The target is leucyl/phenylalanyl-tRNA--protein transferase from Balneolaceae.

Target sequence: MKSPSPNRIIPPGVLLNGYRQGIFPMSETRDDDSVGWYSARKRGIIPIESFRVSSNVERIIRQDRFECRIDTRFRDVMIACADRDTTWISDLIIDSFEVLHLAGHAHSVEMFNRDGELAGGLYGVSLGAAFFGESMFKEENEADKVALWHCHRILRNNGFELWDTQFYTEHLAQFGCIEISSEEYNARLDKALQKAAKFALPE

Starting minibinder sequence: GVDSDVDLDKLPKDIADKLKKNGEVEVEVDGQSAVVRIPRDVAKSLPNYSEDQVVLVVEVDSAEQNKKARKYFSKRGFMATVKSQ

Predicted structure:
Amino acid sequence: MKSPSPNRIIPPGVLLNGYRQGIFPMSETRDDDSVGWYSARKRGIIPIESFRVSSNVERIIRQDRFECRIDTRFRDVMIACADRDTTWISDLIIDSFEVLHLAGHAHSVEMFNRDGELAGGLYGVSLGAAFFGESMFKEENEADKVALWHCHRILRNNGFELWDTQFYTEHLAQFGCIEISSEEYNARLDKALQKAAKFALPE
Amino acid sequence: GVDSDVDLDKLPKDIADKLKKNGEVEVEVDGQSAVVRIPRDVAKSLPNYSEDQVVLVVEVDSAEQNKKARKYFSKRGFMATVKSQ
Repeated sequence: MKSPSPNRIIPPGVLLNGYRQGIFPMSETRDDDSVGWYSARKRGIIPIESFRVSSNVERIIRQDRFECRIDTRFRDVMIACADRDTTWISDLIIDSFEVLHLAGHAHSVEMFNRDGELAGGLYGVSLGAAFFGESMFKEENEADKVALWHCHRILRNNGFELWDTQFYTEHLAQFGCIEISSEEYNARLDKALQKAAKFALPE
Repeated sequence: GVDSDVDLDKLPKDIADKLKKNGEVEVEVDGQSAVVRIPRDVAKSLPNYSEDQVVLVVEVDSAEQNKKARKYFSKRGFMATVKSQ
């Protein structure tokens, strides 16, 4: 029996080359068979040293309401992030990023509730000491924020130097997101790419 | 394989001419300027690169402008189509 033909994907090398140059891919709709490449004149980042969450999120963490796992449900996290009225996360992007994940460069942070259900999470790209946060979702209140808190622990403890968000938003501002010029971003990116960091739970 | 390129000959002539001559062009989207450019270093690293089929980068100021730009540019042939192997 012949193996099925591979799905249409953007090769991992193409994706990573874009991130190295400060550009990022987005589709227009879920069923889009194309991608556009974008850059931000003012780039969003979360300074790892300035990351913060509310006292309510800290309380939820102390209550152990969610268990954190890494990389056990990557595709499901992407599907959940894409599940919106409008989305830039096409099936092409999901399939492409699953291959990037198997190559060791895309990761998911997953929040499981006490019933073992996926309650929230985020995914992103790791390259050198840079992490490019792509999207997050919640099925339960605050699960996305708790995922972001765990992501910060990983980045801080494992020597990451750049936390990219592509754009500043008011939602991300509560966690310390700021805007920097594209010139400053590219300088920080170039420096981060010369170092190695592993995206894994600390210990 | 997958090609991540745009056929410049399918763009409006004035936009394609400015891209070929200047490497960039300013396009107004919803009253706000976006810059479309040819990043030669990125294009050199992509398979099947040619001067008529290039990677285009759309530079925007915000997530809201990006959403509008995605809608505007996807309908006008600025996006790279991924072809089946």

All structures and binding outcomes here are computed predictions, not measurements.

Should V to K at position 58 be made in the binder, recognition of the target is predicted to deteriorate sharply. V58, in the binder's third strand, forms backbone hydrogen bonds with target W37 and S39 and rests against target Y38. With lysine, no reliable bound arrangement emerges, perhaps because pairing the strands would bury a charge. The starting sequence remains the parent, the best design so far, on which the next replacement is made.

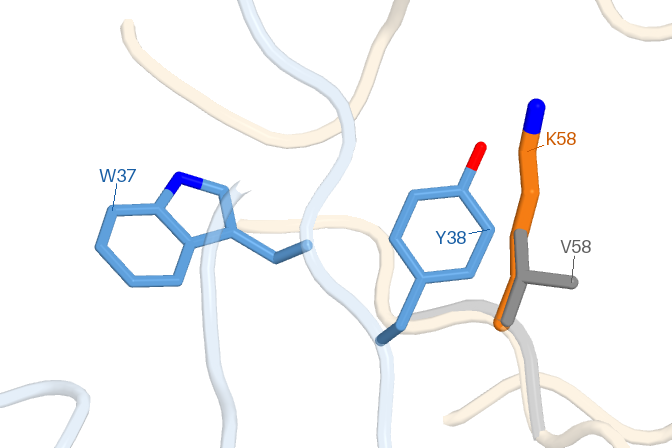
V to K at binder position 58, with the old side chain gray, the new one orange, and target W37 and Y38 blue. In every panel, a dashed line is a polar contact in that particular model; the description keeps to bonds found in a majority of the models.

With N to W at position 66 installed, the design is expected to prove an inferior binder. In the binder's second helix, N66 touches target F167, while tryptophan also reaches target M26, Y38 and W88. Binder R70, however, loses M26 and Y38 and picks up target E28, suggesting that the large ring displaces a useful neighbor. The parent stays.

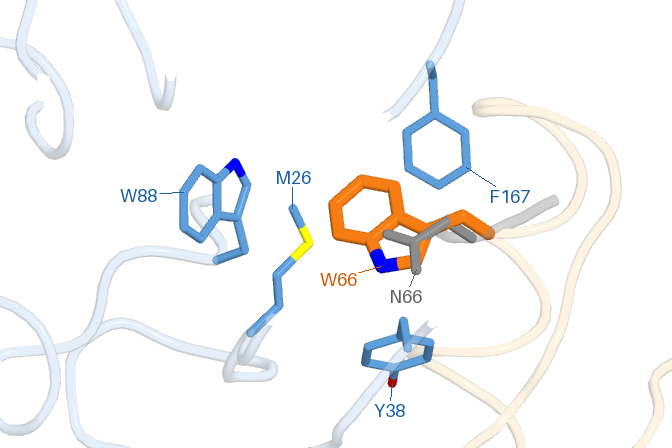
N to W at position 66, with target M26, Y38, W88 and F167.

The predicted affinity conferred by E to W at position 59 trails that of the parent by a wide margin. E59, in the third strand, lies against target R41 and forms a salt bridge with it. The tryptophan design cannot be placed on the target with confidence and is dropped. A bulky ring may not fit beside the paired strands.

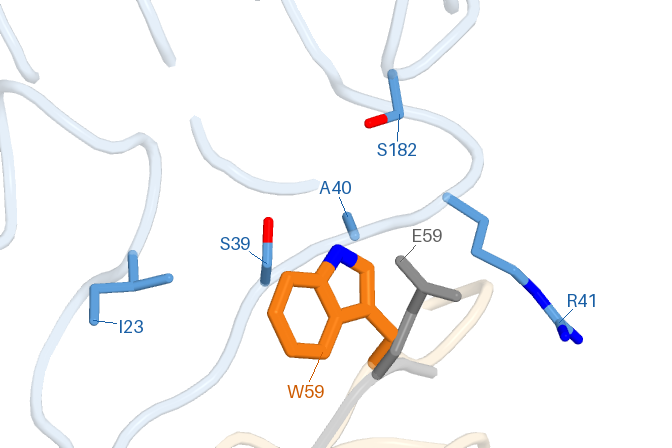
E to W at position 59, with target I23, S39, A40 and R41.

The design combining S to L at position 4 and D to S at position 5 is predicted to be better able to bind the target. Neither original loop residue makes a lasting contact, nor does the new S5, but L4 settles against target I10 and V14. Elsewhere, binder E59 gains a hydrogen bond to target S39, and binder V82 reaches target R8. Covering a hydrophobic patch plausibly helps, though the replacements are not tested apart. Both are carried forward.

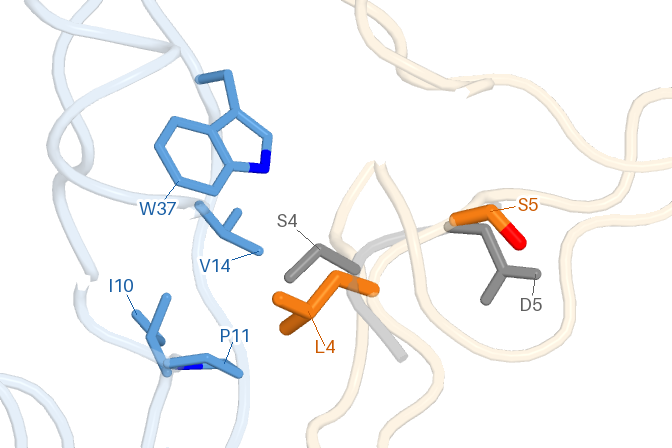
S to L at position 4 and D to S at position 5, with target I10, P11, V14 and W37.

Under evaluation next are A to L at position 63 and N to A at position 66, and the result is modelled as a far looser binder than the parent. In the second helix, L63 keeps target F167 and adds M26, while A66 trades F167 for target M26 and Y38. Binder R70 loses M26, and binder E59 loses its hydrogen bond to target S39 and its packing against R41. The helix may sit less well, but neither replacement alone can be blamed. Both are dropped.

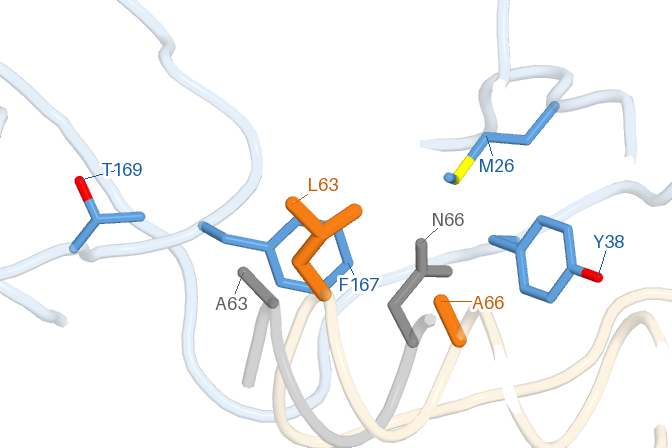
A to L at position 63 and N to A at position 66, with target M26, Y38, F167 and T169.

With S to G at position 62, the binder's predicted hold on the target is essentially unchanged. This loop position only grazes target F167 with either residue, so its side chain probably contributes little. A salt bridge appears between binder R70 and target E28 as binder E59 and D61 give up some contact. The parent keeps serine.

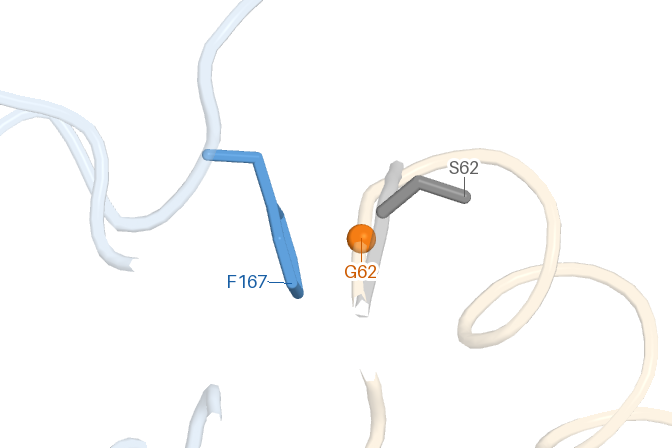
S to G at position 62, with target F167.

Should L to Y at position 4 be made, recognition of the target is expected to continue much as before. Tyrosine keeps the contact with target I10 but lacks leucine's contact with V14, suggesting that partial coverage of this patch is enough. Leucine stays.

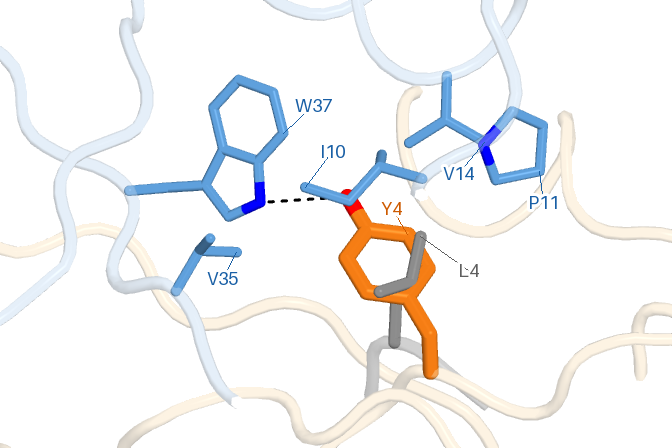
L to Y at position 4, with target I10, P11, V14, V35 and W37.

With P to N at position 39 installed, the design is predicted to prove a superior binder. Proline, in the second strand, has no consistent partner on the target, whereas asparagine forms a hydrogen bond with target Q21. An amide can both donate and accept such bonds, which likely suits the glutamine. Although binder E59 loses its hydrogen bond to target S39, this design becomes the parent.

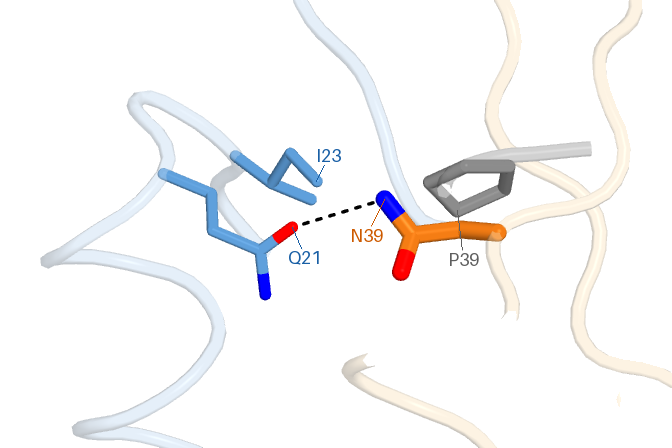
P to N at position 39, with target Q21 and I23.

The computed affinity conferred by V to L at position 35 roughly equals that of the parent. This second-strand valine only brushes target R41, and leucine finds no stable contact. Binder P47 also slips off target P11 at no evident cost. The position appears peripheral, and valine is retained.

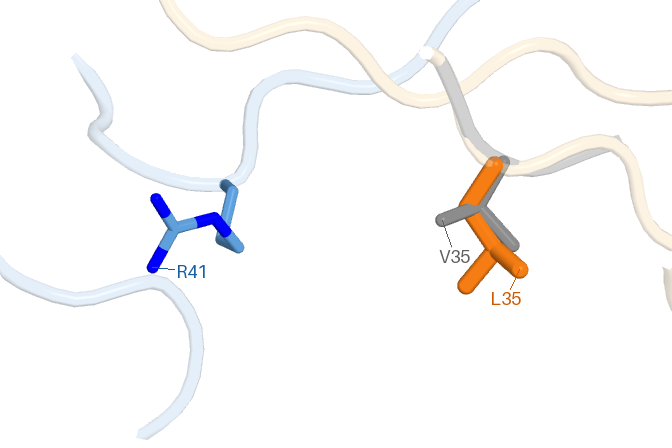
V to L at binder position 35, with target R41.

Replacing S with T at position 62 is expected to leave the binder about as able to bind the target. Threonine, like serine, hardly reaches target F167, so its extra methyl group seems to add little. A new backbone hydrogen bond from binder V82 to target R8 brings no clear benefit, and the parent stands.

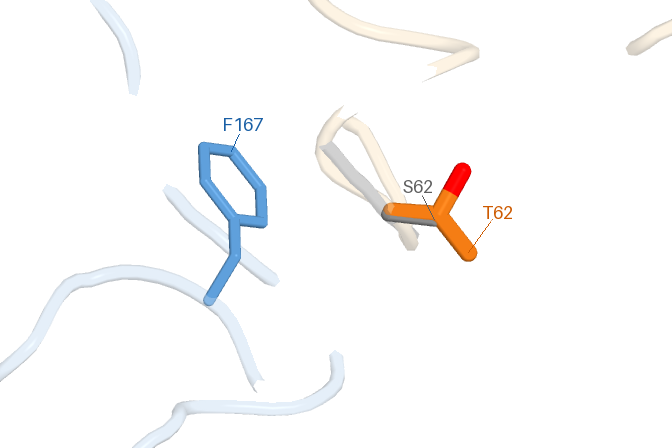
S to T at position 62, with target F167.

It is E to D at position 59 that is evaluated here, and the design is modelled as about as tight a binder as the parent. Aspartate still lies against target R41, with a backbone hydrogen bond in place of the salt bridge, and binder S33 also gains a backbone hydrogen bond to R41. The salt bridge thus looks dispensable, which points toward bulk as tryptophan's problem here. Glutamate stays.

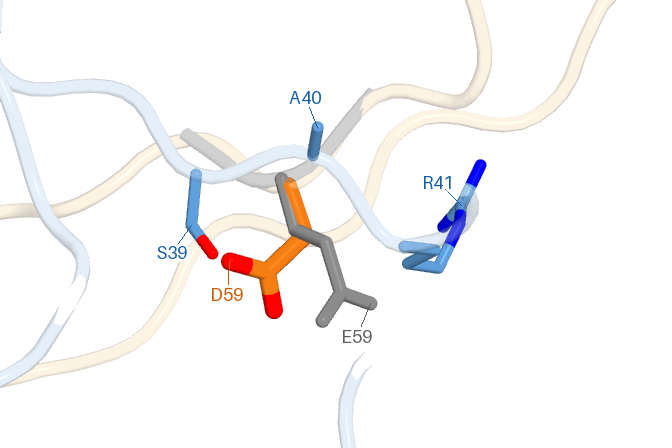
E to D at position 59, with target S39, A40 and R41.

With D to N at position 61, the modelled hold on the target is about the same. D61, in the loop after the third strand, leans on target R41 and pairs with its charge. Neutral asparagine offers a hydrogen bond instead, which apparently serves as well. The parent keeps aspartate.

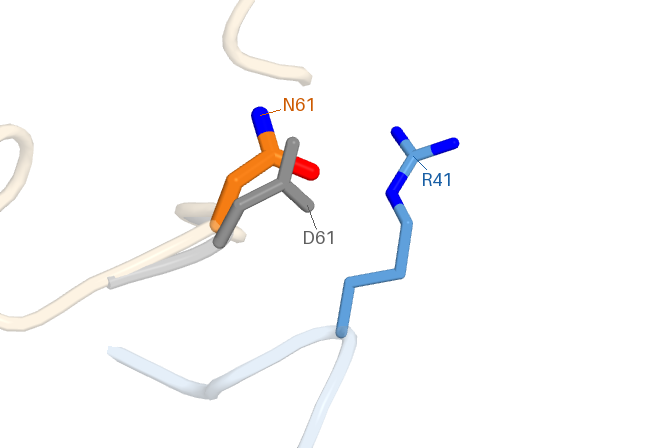
D to N at position 61, with target R41.

Should A to L at position 43 be made, recognition of the target is predicted to improve. Alanine has no persistent contact and leucine only skims target V14, but the surrounding loop engages differently. Binder V42 meets target W37, while binder S45 exchanges its hydrogen bond to target N17 for one to the V14 backbone and rests against G13. Binder P47 loses target P11. The benefit is probably indirect, through a better-seated loop, and L43 joins the parent.

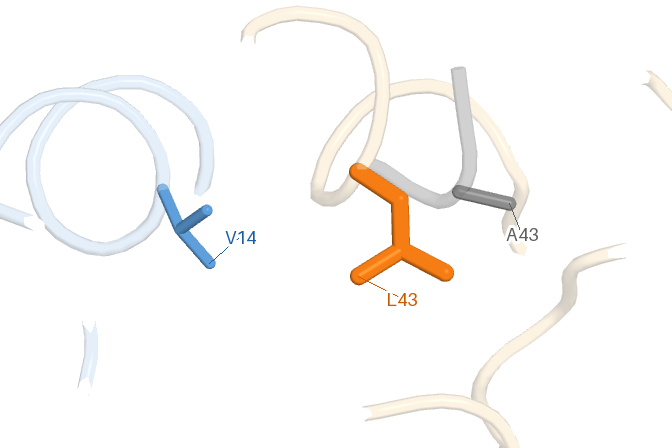
A to L at position 43, with target V14.

With A to G at position 80 and V to A at position 82 installed, the design is expected to prove an equivalent binder. These loop positions keep their backbone hydrogen bonds to target V35 and D33, respectively. A82 still touches target L92 but no longer R8 or I9, and binder L4 loses target V14. New packing by binder L43, L46 and T81 may compensate. Neither replacement is kept.

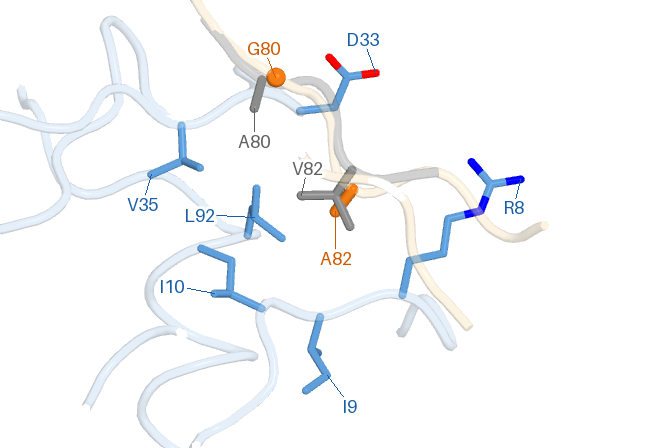
A to G at position 80 and V to A at position 82, with target R8, I9, D33, V35 and L92.

The predicted affinity conferred by S to A at position 45 and N to L at position 66 is close to the parent's. A45 keeps target G13 and swaps a hydrogen bond to the V14 backbone for nonpolar contact. L66 adds target M26 and Y38 to F167, and binder R70 keeps its contacts, unlike in the earlier designs altering position 66. That may be why this pair is tolerated, but the parent is retained.

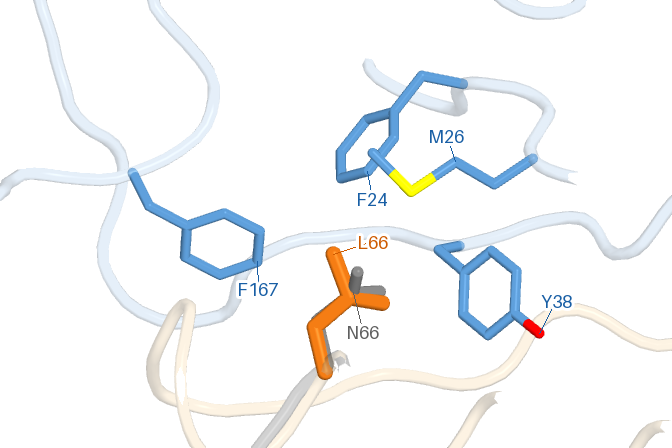
N to L at position 66, with target F24, M26, Y38 and F167.

The V to M replacement at position 42 is predicted to leave the binder just about as able to bind. Methionine preserves this loop position's backbone hydrogen bond to target N17 and its contact with W37, and extends to target G18 and I23. Hydrogen bonds lost between binder S45 and target V14, and between binder V82 and target D33, may offset the added packing. Valine stays.

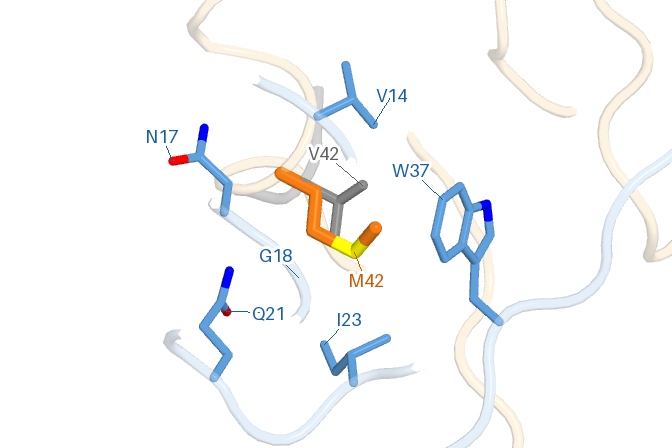
V to M at position 42, with target N17, G18, I23 and W37.

Here L to Y at position 46 and R to V at position 70 are evaluated, and the result is computed to be a looser binder than the parent. In the loop, Y46 adds target P11 to V14. In the second helix, V70 keeps target M26 and Y38 and touches E28, but lacks arginine's reach to W88 and the S27 backbone. Binder D41 and S45 also lose hydrogen bonds, though binder K75 gains a salt bridge with target E28. Either replacement could be responsible, and both are dropped.

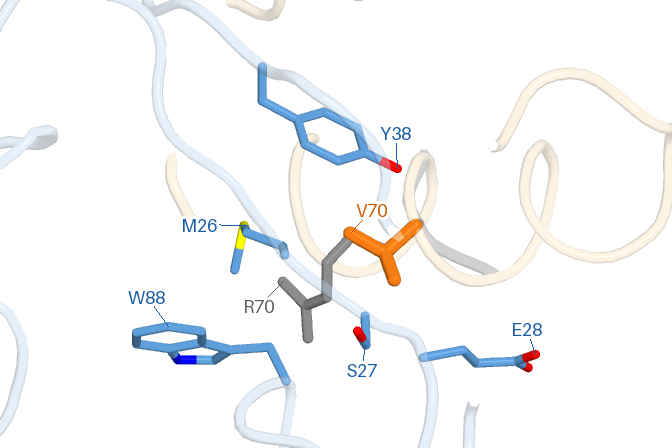
R to V at position 70, with target M26, S27, E28, Y38 and W88.

With D to E at position 61, the expected hold on the target is practically unchanged. Glutamate keeps the salt bridge to target R41 and adds packing against it, while binder V42 reaches target I23. As with asparagine, the exact polar partner for R41 seems to matter little, and aspartate remains.

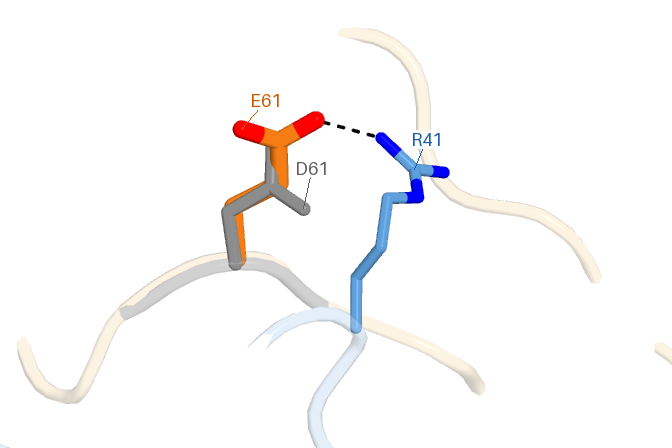
D to E at position 61, with target R41.

The best design overall carries S to L at position 4, D to S at position 5, P to N at position 39 and A to L at position 43. It has a confidently modelled interface and is predicted to bind far better than the starting design.

Its sequence: GVDLSVDLDKLPKDIADKLKKNGEVEVEVDGQSAVVRINRDVLKSLPNYSEDQVVLVVEVDSAEQNKKARKYFSKRGFMATVKSQ

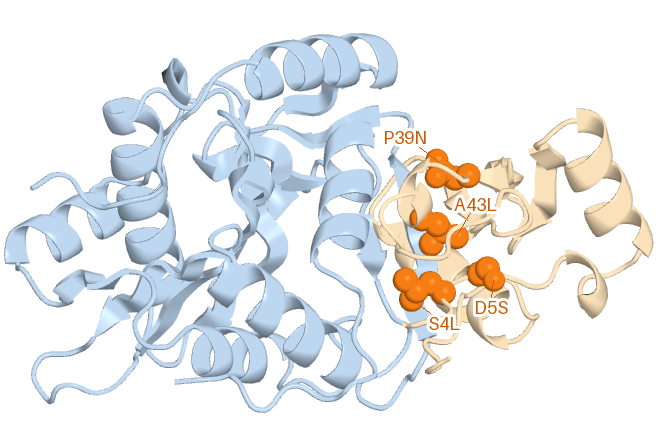
The whole final complex, with the target pale blue, the binder pale orange, and side chains that differ from the start as orange spheres.

The predictions favor a binder that pairs its backbone with the target's, through binder V58 and V60 along target W37, S39 and R41, and through binder A80 and V82 along target V35 and D33. Compact hydrophobic side chains suit the central strand, where binder V55, V57 and V58 cover target I23, W37 and Y38. Beside target R41, either acidic residue serves at position 59, and aspartate, glutamate or asparagine at 61. Lysine at 58 and tryptophan at 59 are the clearest things to avoid.

Over target M26, Y38, W88 and F167, the favored helix has a small alanine at 63, a mid-sized asparagine or leucine at 66, and a long arginine at 70. More contact here need not mean better predicted binding: tryptophan at 66 is disfavored, as is leucine at 63 with alanine at 66, and both designs take R70 off target M26. Valine at 70 combined with tyrosine at 46 is also disfavored.

Around this core, the predictions favor leucine or tyrosine at position 4 against target I10, tested only alongside serine at 5, asparagine at 39 to hydrogen bond with target Q21, and leucine at 43, which appears to settle its loop against target G13, V14 and W37. Binder positions 35, 42, 45, 62, 80 and 82 tolerate the modest replacements tried, with no predicted gain.